# Reading the interface between a minibinder and a flavin reductase

The target is a flavin reductase family protein from Hyphomicrobiales: MNAPVVIPPAAVPVGRDLFKTVSSHWPSGVAVVTTAAGDGTLHGLTMSAVIALSLEPMQFLISVDKTSNTLPVLKEKRRFCINFLSSEQRDICMLFASKAADKFASVGHRLSDTGLPMIDGAVSCINCDVNSIIASGDHEIMIGDVRDMEHFGGEPLIHFKRSFHKARPA

The starting design is a 79-residue minibinder: MDVEKLFSEKEIEKLKEFVKYAEEDEEFEITDEELQDFLDNGYVPLGPGYPNPDNMSFEEILEEFLEDIKYERKEKEKQ

The two are predicted to dock like this:
Amino acid sequence: MNAPVVIPPAAVPVGRDLFKTVSSHWPSGVAVVTTAAGDGTLHGLTMSAVIALSLEPMQFLISVDKTSNTLPVLKEKRRFCINFLSSEQRDICMLFASKAADKFASVGHRLSDTGLPMIDGAVSCINCDVNSIIASGDHEIMIGDVRDMEHFGGEPLIHFKRSFHKARPA
Amino acid sequence: MDVEKLFSEKEIEKLKEFVKYAEEDEEFEITDEELQDFLDNGYVPLGPGYPNPDNMSFEEILEEFLEDIKYERKEKEKQ
Repeated sequence: MNAPVVIPPAAVPVGRDLFKTVSSHWPSGVAVVTTAAGDGTLHGLTMSAVIALSLEPMQFLISVDKTSNTLPVLKEKRRFCINFLSSEQRDICMLFASKAADKFASVGHRLSDTGLPMIDGAVSCINCDVNSIIASGDHEIMIGDVRDMEHFGGEPLIHFKRSFHKARPA
Repeated sequence: MDVEKLFSEKEIEKLKEFVKYAEEDEEFEITDEELQDFLDNGYVPLGPGYPNPDNMSFEEILEEFLEDIKYERKEKEKQ
């Protein structure tokens, strides 16, 4: 094999910071996306990259970092549950972003008919079957066909300007 | 009721150590307002420009928080 070509790092630190600023000014809800391994071990990750994609057929889209520990489990299971967090669930949001061991031991949940965690207190839960997976840049897009969903109500957790907010009528 | 507490006592101690580190080692003062906002509202670095959100230590979260406030102050100083 030939020696690899060494390409100098691109000097784009201003561009990265501006990208973060611009993207953080588009407000979003916050979700924990859950799945389960073949042996039943539960997994989940915090995510803001969730889109209600299509009505006919009913589909949601999630965008998952290629380095996510949950991504391989998602790809093997080909099912996920989107748990829209309430304004009272910032602790759950932070937990599922962290390295914490045994995250589900401290989080009230029940299992869907396909064995995926549905987090107690969530605003809504959406169970999906993966339709397609599209690699793009440093993320993988997963389009999920909706199997079932449930709305429980409550105030949503909002992510805006890198911090958490509550929704208020304009 | 205690529904507004976001951080364990251990996490609060790590935050205090981190504030001291920022002042002593990076000569950067995290203001009382920024610290109170962190404590009241929480913080998770979400989005494509941030580390993977399912594998961050609390220390890594604090580092991202510091970088964000450094950038925000720098941008305000340009105005």

A long binder loop, roughly positions 42 to 57, crosses the site. It meets a hydrophobic patch of the target (M94, A97, F164), a polar stretch (S68, N69, T70) and the ring of F19. The binder's fourth helix offers acidic side chains to target K20 and R162.

Every structure and binding change here is a model's prediction for that variant, not a measurement. Mutations always refer to the binder, and each round builds on the current lead, the best design so far.

## Round 1: P53V + S57I

In the loop, P53 rests on target A97 and shares a backbone hydrogen bond with it, while S57 grazes target K99.

The model says the pair greatly weakens the interface. It finds no reliable binding pose. Two β-branched side chains may distort the loop, but their effects cannot be separated.

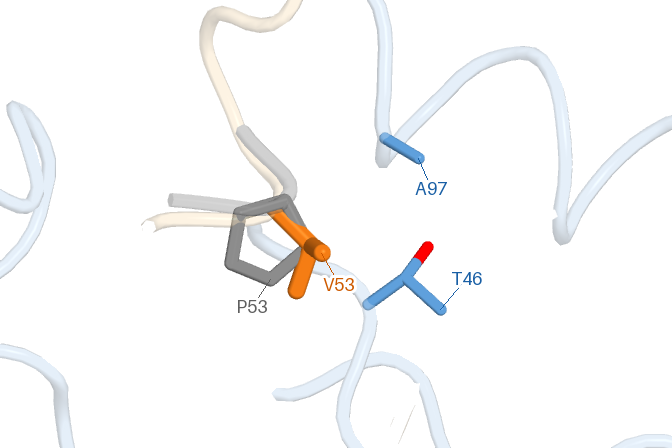
P53V near target T46 and A97, with the old side chain gray, the new one orange and target residues blue, as in all close-ups. Dashes in these pictures mark polar contacts in a single prediction; the text goes by what most predictions agree on, which may be fewer bonds.

## Round 2: N52S + Y71F

Loop residue N52 only brushes target D65, T67 and A97. Y71, in helix 4, lies against target D17.

The change is predicted to help binding, and this becomes the current lead. S52 settles against target D65 and S68, F71 keeps the D17 contact, and the loop's hydrogen bonds rearrange. The smaller serine may let the loop sit closer, though either mutation could be responsible.

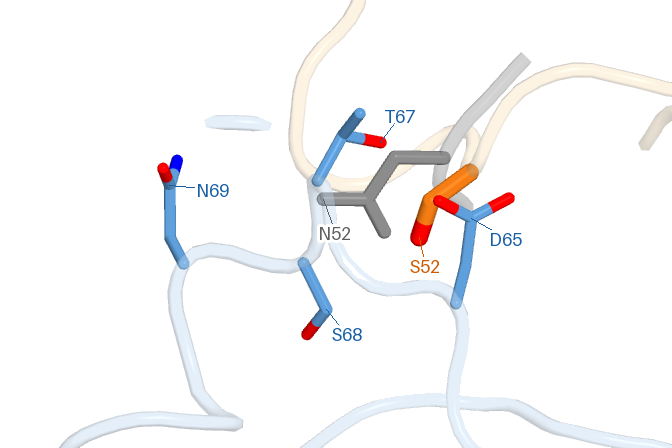
N52S with target D65, T67, S68 and N69.

## Round 3: G47D + P48S + M56F + E64Y

In the loop, G47 and M56 skim target S48 and K99 respectively, and P48 rests on target F19. E64, in helix 4, forms salt bridges with target R16 and K20.

Swapping these in is expected to leave a far weaker binder. No dependable pose emerges. Replacing glycine and proline may reshape the loop, and tyrosine cannot maintain the salt bridges.

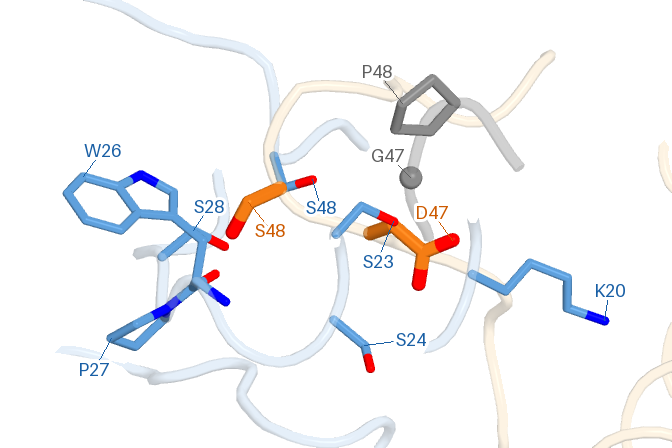
P48S and G47D, laid onto the earlier pose, near target K20, S23, S24, W26 and S48.

## Round 4: G49K + Y50M

The backbone of G49 hydrogen-bonds to target R16. Y50 lies along target K20 and hydrogen-bonds to R162.

The model says the interface weakens sharply. It cannot place the binder with confidence. Plausibly, lysine is repelled by this basic surface, while methionine lacks tyrosine's hydroxyl.

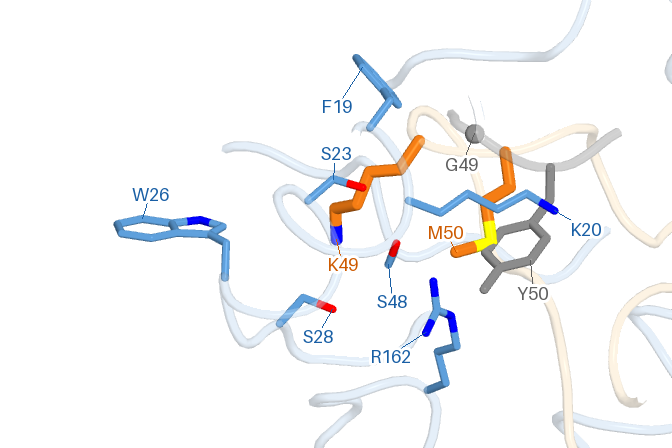
Y50M and G49K near target F19, K20, S23 and R162.

## Round 5: G42A + E67R

G42, early in the loop, has marginal contact with target M94 and F164. E67, in helix 4, just reaches target K20.

The change is predicted to hurt binding. A42 now presses on M94 and F164, but binder V44 loses target A97, and R67 sits near the positive charges of target R16 and K20. Repulsion or crowding may outweigh the added packing.

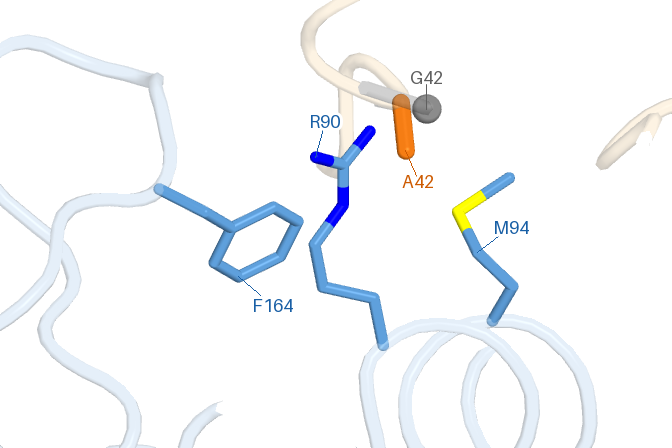
G42A with target R90, M94 and F164.

## Round 6: L6F + V44I + L46M + F71W

L6, in helix 1, contacts target D91 and M94. In the loop, V44 covers target M94, A97 and F164, and L46 meets target V30, T46 and H159. F71 touches target D17.

These swaps are expected to give a weaker binder. I44 gains backbone hydrogen bonds to target H159 and R162 but loses A97, M46 trades T46 for S48, and W71 hydrogen-bonds to target T21. With such mixed gains and losses, the contacts identify no single cause.

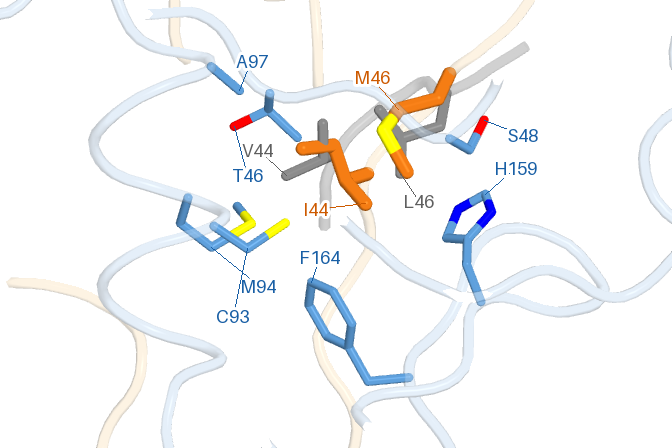
V44I and L46M with target T46, S48, M94, A97, H159 and F164.

## Round 7: Y50F + S52N + M56Y + F71Y

Y50 contacts target K20 and hydrogen-bonds to R162, S52 meets target D65 and S68, M56 grazes target K99, and F71 touches target D17.

The model says the set weakens the interface. F50 still packs but cannot make the hydrogen bond, and N52 makes only faint contact, although Y56 forms backbone bonds with target A97 and K99. Two mutations undo round 2, so the missing hydroxyl may be only part of the cost.

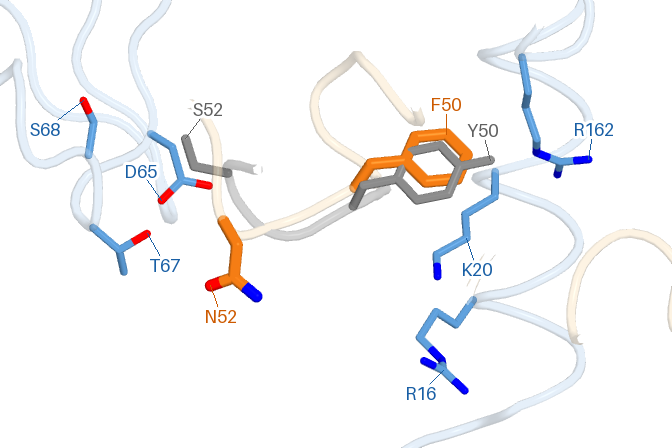
Y50F and S52N with target R16, K20, D65, T67, S68 and R162.

## Round 8: V44L

V44 sits on the hydrophobic patch of target M94, A97 and F164.

The change is predicted to help binding greatly, and the variant becomes the current lead. L44 keeps all three contacts and adds backbone hydrogen bonds to target H159 and R162. Binder N41 also pairs with the backbone of target F164.

Leucine branches one carbon farther from the backbone than valine or isoleucine. That shape probably lets it fill the patch while its backbone bonds to the target. Isoleucine, tested among other mutations, made the same bonds but missed A97.

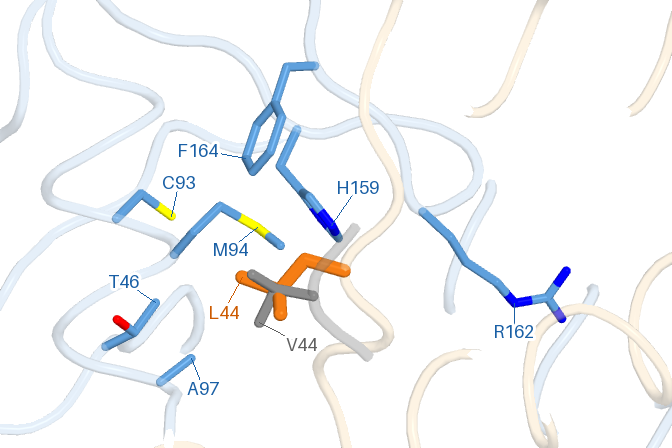
V44L with target C93, M94, A97, H159, R162 and F164.

## Round 9: L44Y + D68W

L44 occupies the hydrophobic patch. D68, in helix 4, forms a salt bridge with target R162.

Swapping in both aromatics is expected to leave a much weaker binder. The model settles on no trustworthy pose. Tyrosine may overfill the patch, and tryptophan removes a charge pair.

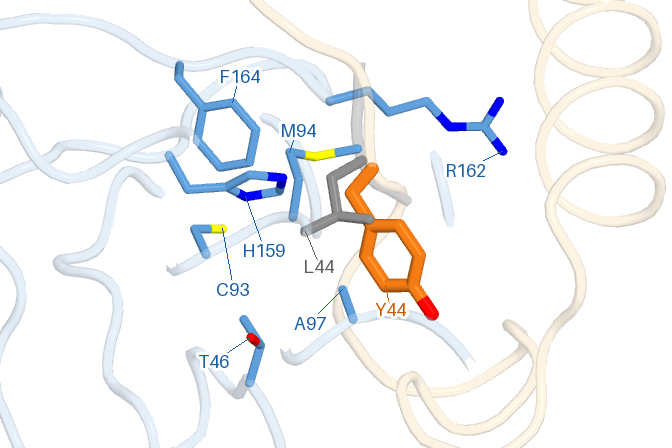
L44Y with target C93, M94, A97, H159, R162 and F164.

## Round 10: P48L

P48 nestles against target F19 and H139.

The model says leucine weakens the interface severely. L48 touches the same two residues, but binder P53 loses a backbone hydrogen bond to target T46. Proline's ring probably holds the loop in shape, a job that hydrophobic contact alone cannot do.

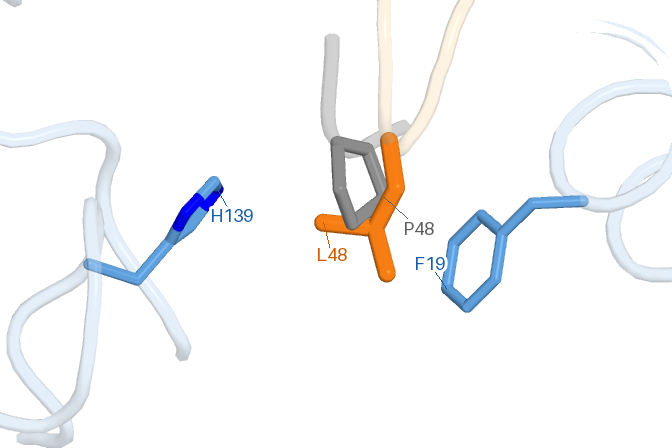
P48L with target F19 and H139.

## Round 11: F7Y + D40E + P53A + E75L

F7, just after helix 1, brushes target M94, and the backbone of D40, in helix 3, hydrogen-bonds to target R90. P53 now rests on target T46 and pairs with its backbone. E75, in helix 4, has no lasting contact.

The change is predicted to help binding, and all four mutations enter the current lead. A53 keeps the T46 interactions and adds packing on target A97. Y7 and E40 behave like their predecessors, and L75 grazes target T21. Alanine may fit a space too tight for the valine of round 1, but neither was tested alone.

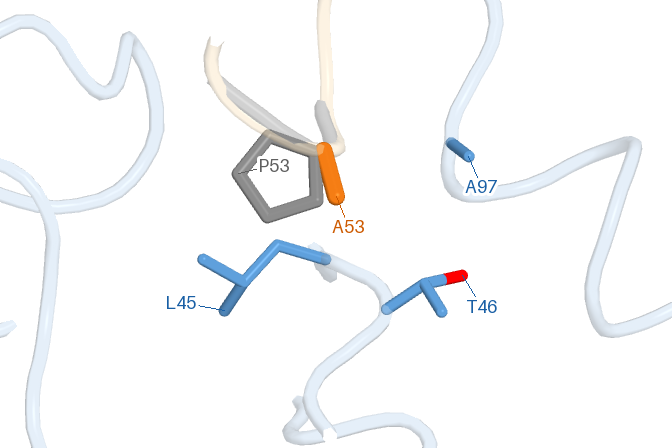
P53A with target L45, T46 and A97.

## Round 12: L6M + G49D + N55D + E64D

L6 contacts target R90 and M94. The backbone of G49 hydrogen-bonds to target K20, which also forms a salt bridge with E64. Loop residue N55 hydrogen-bonds to target A97 and K99.

These swaps are expected to produce a weaker binder. M6 keeps its contacts, D55 gains a salt bridge to target K99, and D64 gains one to target R162. However, D49 loses the backbone bond, and binder P48, Y50 and A53 each shed a packing contact. Extra charge pairs apparently fail to offset a disturbed loop.

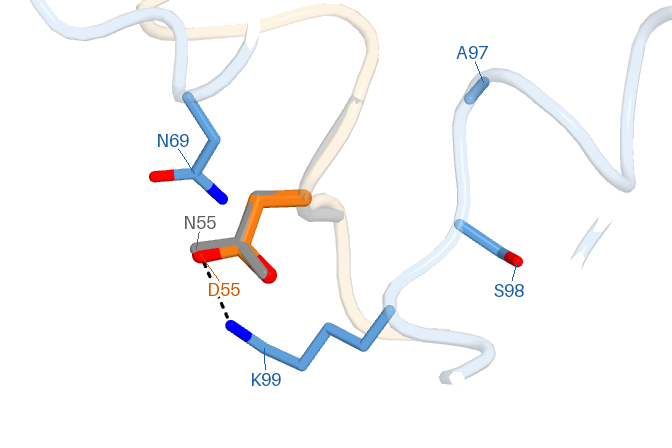
N55D with target N69, A97, S98 and K99.

## Round 13: L44Y

L44 covers target M94, A97 and F164, with backbone bonds to H159 and R162.

The model says tyrosine greatly weakens the interface. Y44 retains these contacts and even hydrogen-bonds to the backbone of A97. Yet binder M56 loses its hold on target A97 and K99, and N41 its bond to target R90. The larger ring probably pushes neighbouring parts of the binder away.

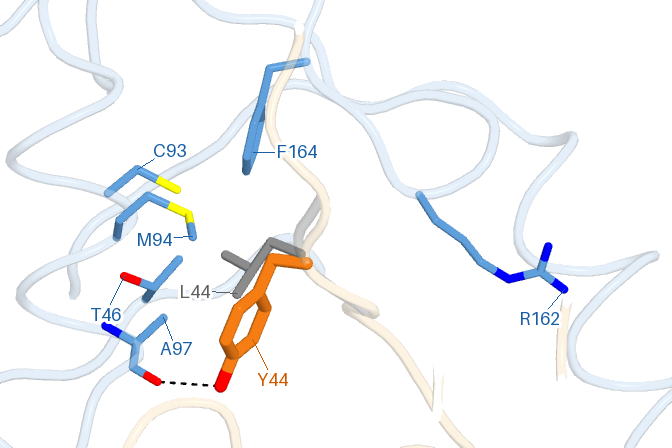
L44Y with target T46, C93, M94, A97, R162 and F164.

## Round 14: Y50L + S52Y + S57E + D68W

Y50 lies on target K20 and hydrogen-bonds to R162, the salt-bridge partner of D68. S52 touches target D65, and S57 touches target K99.

The change is predicted to hurt binding badly. W68 spreads over target T21, S24, K161 and R162, and E57 pairs with K99. However, positions 50 and 68 lose their polar links to R162, Y52 finds no stable partner, and binder A53 stops packing on target T46 and A97. The new contacts seem a poor exchange for the loop's close fit.

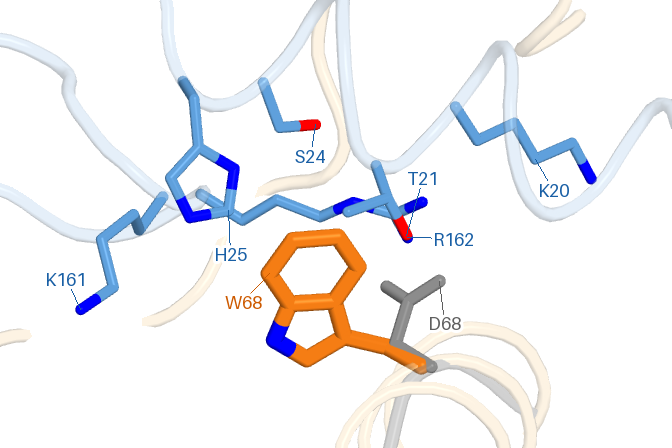
D68W with target K20, T21, S24, H25, K161 and R162.

## Round 15: V3Q + D54F

V3, in helix 1, grazes target R90. Loop residue D54 contacts target L45 and hydrogen-bonds to the side chains of S68 and T70 and the backbones of N69 and T70. Its own backbone bonds to target K103.

Swapping in this pair is expected to leave a far weaker binder. Q3 makes no persistent contact, and F54 merely leans on target D65 and S68. Losing the hydrogen-bond network is the likely main cost.

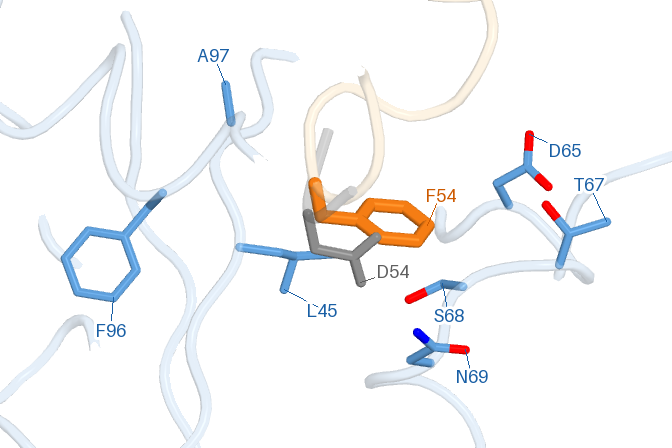
D54F with target L45, D65, T67, S68 and N69.

## Round 16: D54V + M56L

D54 holds that same network. M56 rests on target A97 and pairs with the backbones of A97 and K99.

The model says the interface weakens sharply. V54 touches only target L45, and L56 keeps only the bond to A97. Valine is close to aspartate in size, which suggests that bulk alone does not explain round 15.

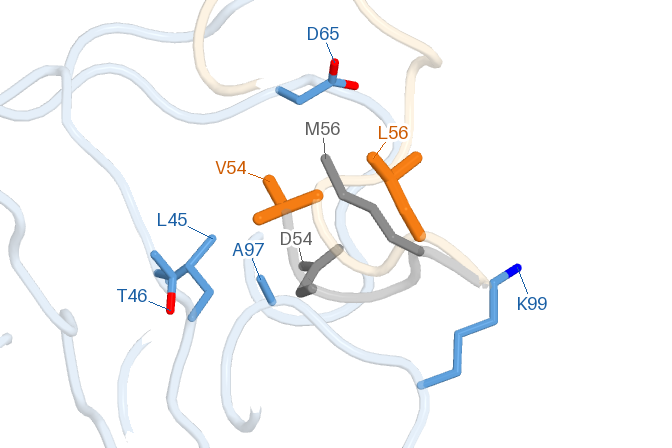
D54V and M56L, with the old binder laid onto the new pose, near target L45, T46, D65, A97 and K99.

## Round 17: L6Y + E40W + L44Q + D54N

L6 contacts target R90 and M94, and the backbone of E40 bonds to R90. L44 fills the hydrophobic patch, and D54 grips target S68 to T70.

The change is predicted to hurt binding greatly. Y6 and W40 preserve the old contacts, but polar Q44 loses target M94 and A97, and N54 retains only target L45. The site may need a charged carboxylate rather than a similarly shaped amide, though the change at 44 confounds this reading.

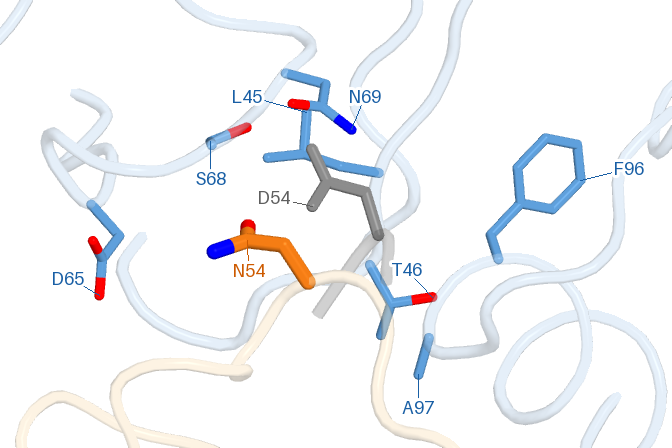
D54N with target L45, D65, S68, N69 and A97.

## Round 18: E40D

E40 reaches target R90 through a backbone hydrogen bond.

Swapping in aspartate is expected to leave a roughly equally good binder, and the current lead stays. D40 keeps the bond, although binder N41 loses its pairing with target F164. Side-chain length seems unimportant here, so round 11's gain probably comes from its other mutations.

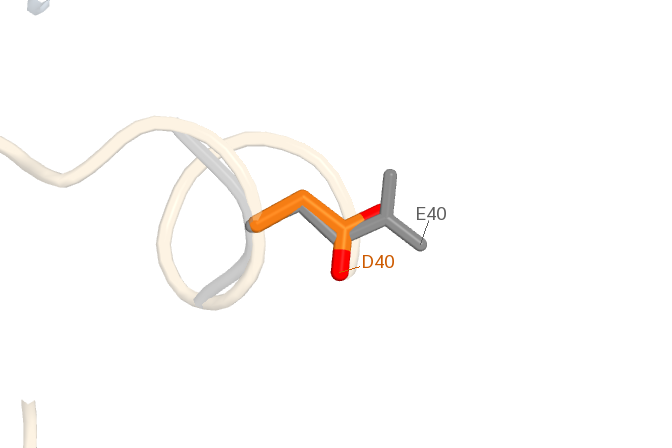
E40D, with no target residue close enough to be drawn.

## The final design

The best design is the lead from round 11: MDVEKLYSEKEIEKLKEFVKYAEEDEEFEITDEELQDFLENGYLPLGPGYPSADNMSFEEILEEFLEDIKFERKLKEKQ

It carries F7Y + D40E + V44L + N52S + P53A + Y71F + E75L. The model is confident in its interface and predicts far better binding than for the starting design.

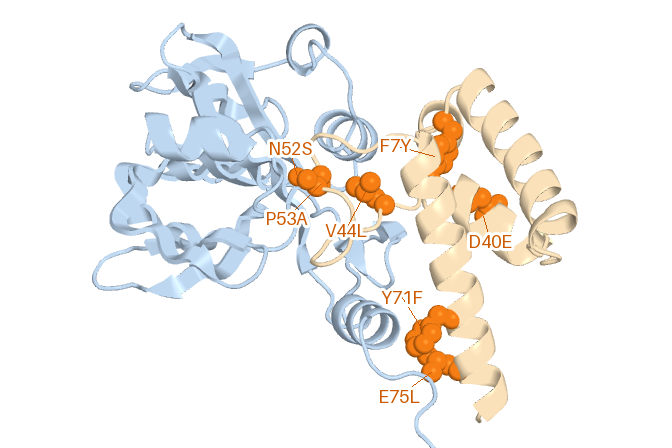
The final complex, with the target pale blue, the binder pale orange and side chains that differ from the start as orange spheres.

## What this target wants

The predictions favor a closely fitted loop. The clearest evidence, from single mutations, supports leucine at binder position 44, on target M94, A97 and F164, and proline at 48, against target F19 and H139. Aspartate at 54, bonded to target S68 to T70, also appears central, although its replacements always come with other mutations.

With less certainty, the predictions favor glycine at 49, tyrosine at 50, and small residues such as serine and alanine at 52 and 53. Acidic side chains at 64 and 68 complement target K20 and R162, while position 40 accepts either acid.

They disfavor tyrosine at 44, added bulk in the tight parts of the loop, and positive charge facing target R16 and K20. An extra contact tends not to pay when it costs the loop its existing packing or backbone hydrogen bonds.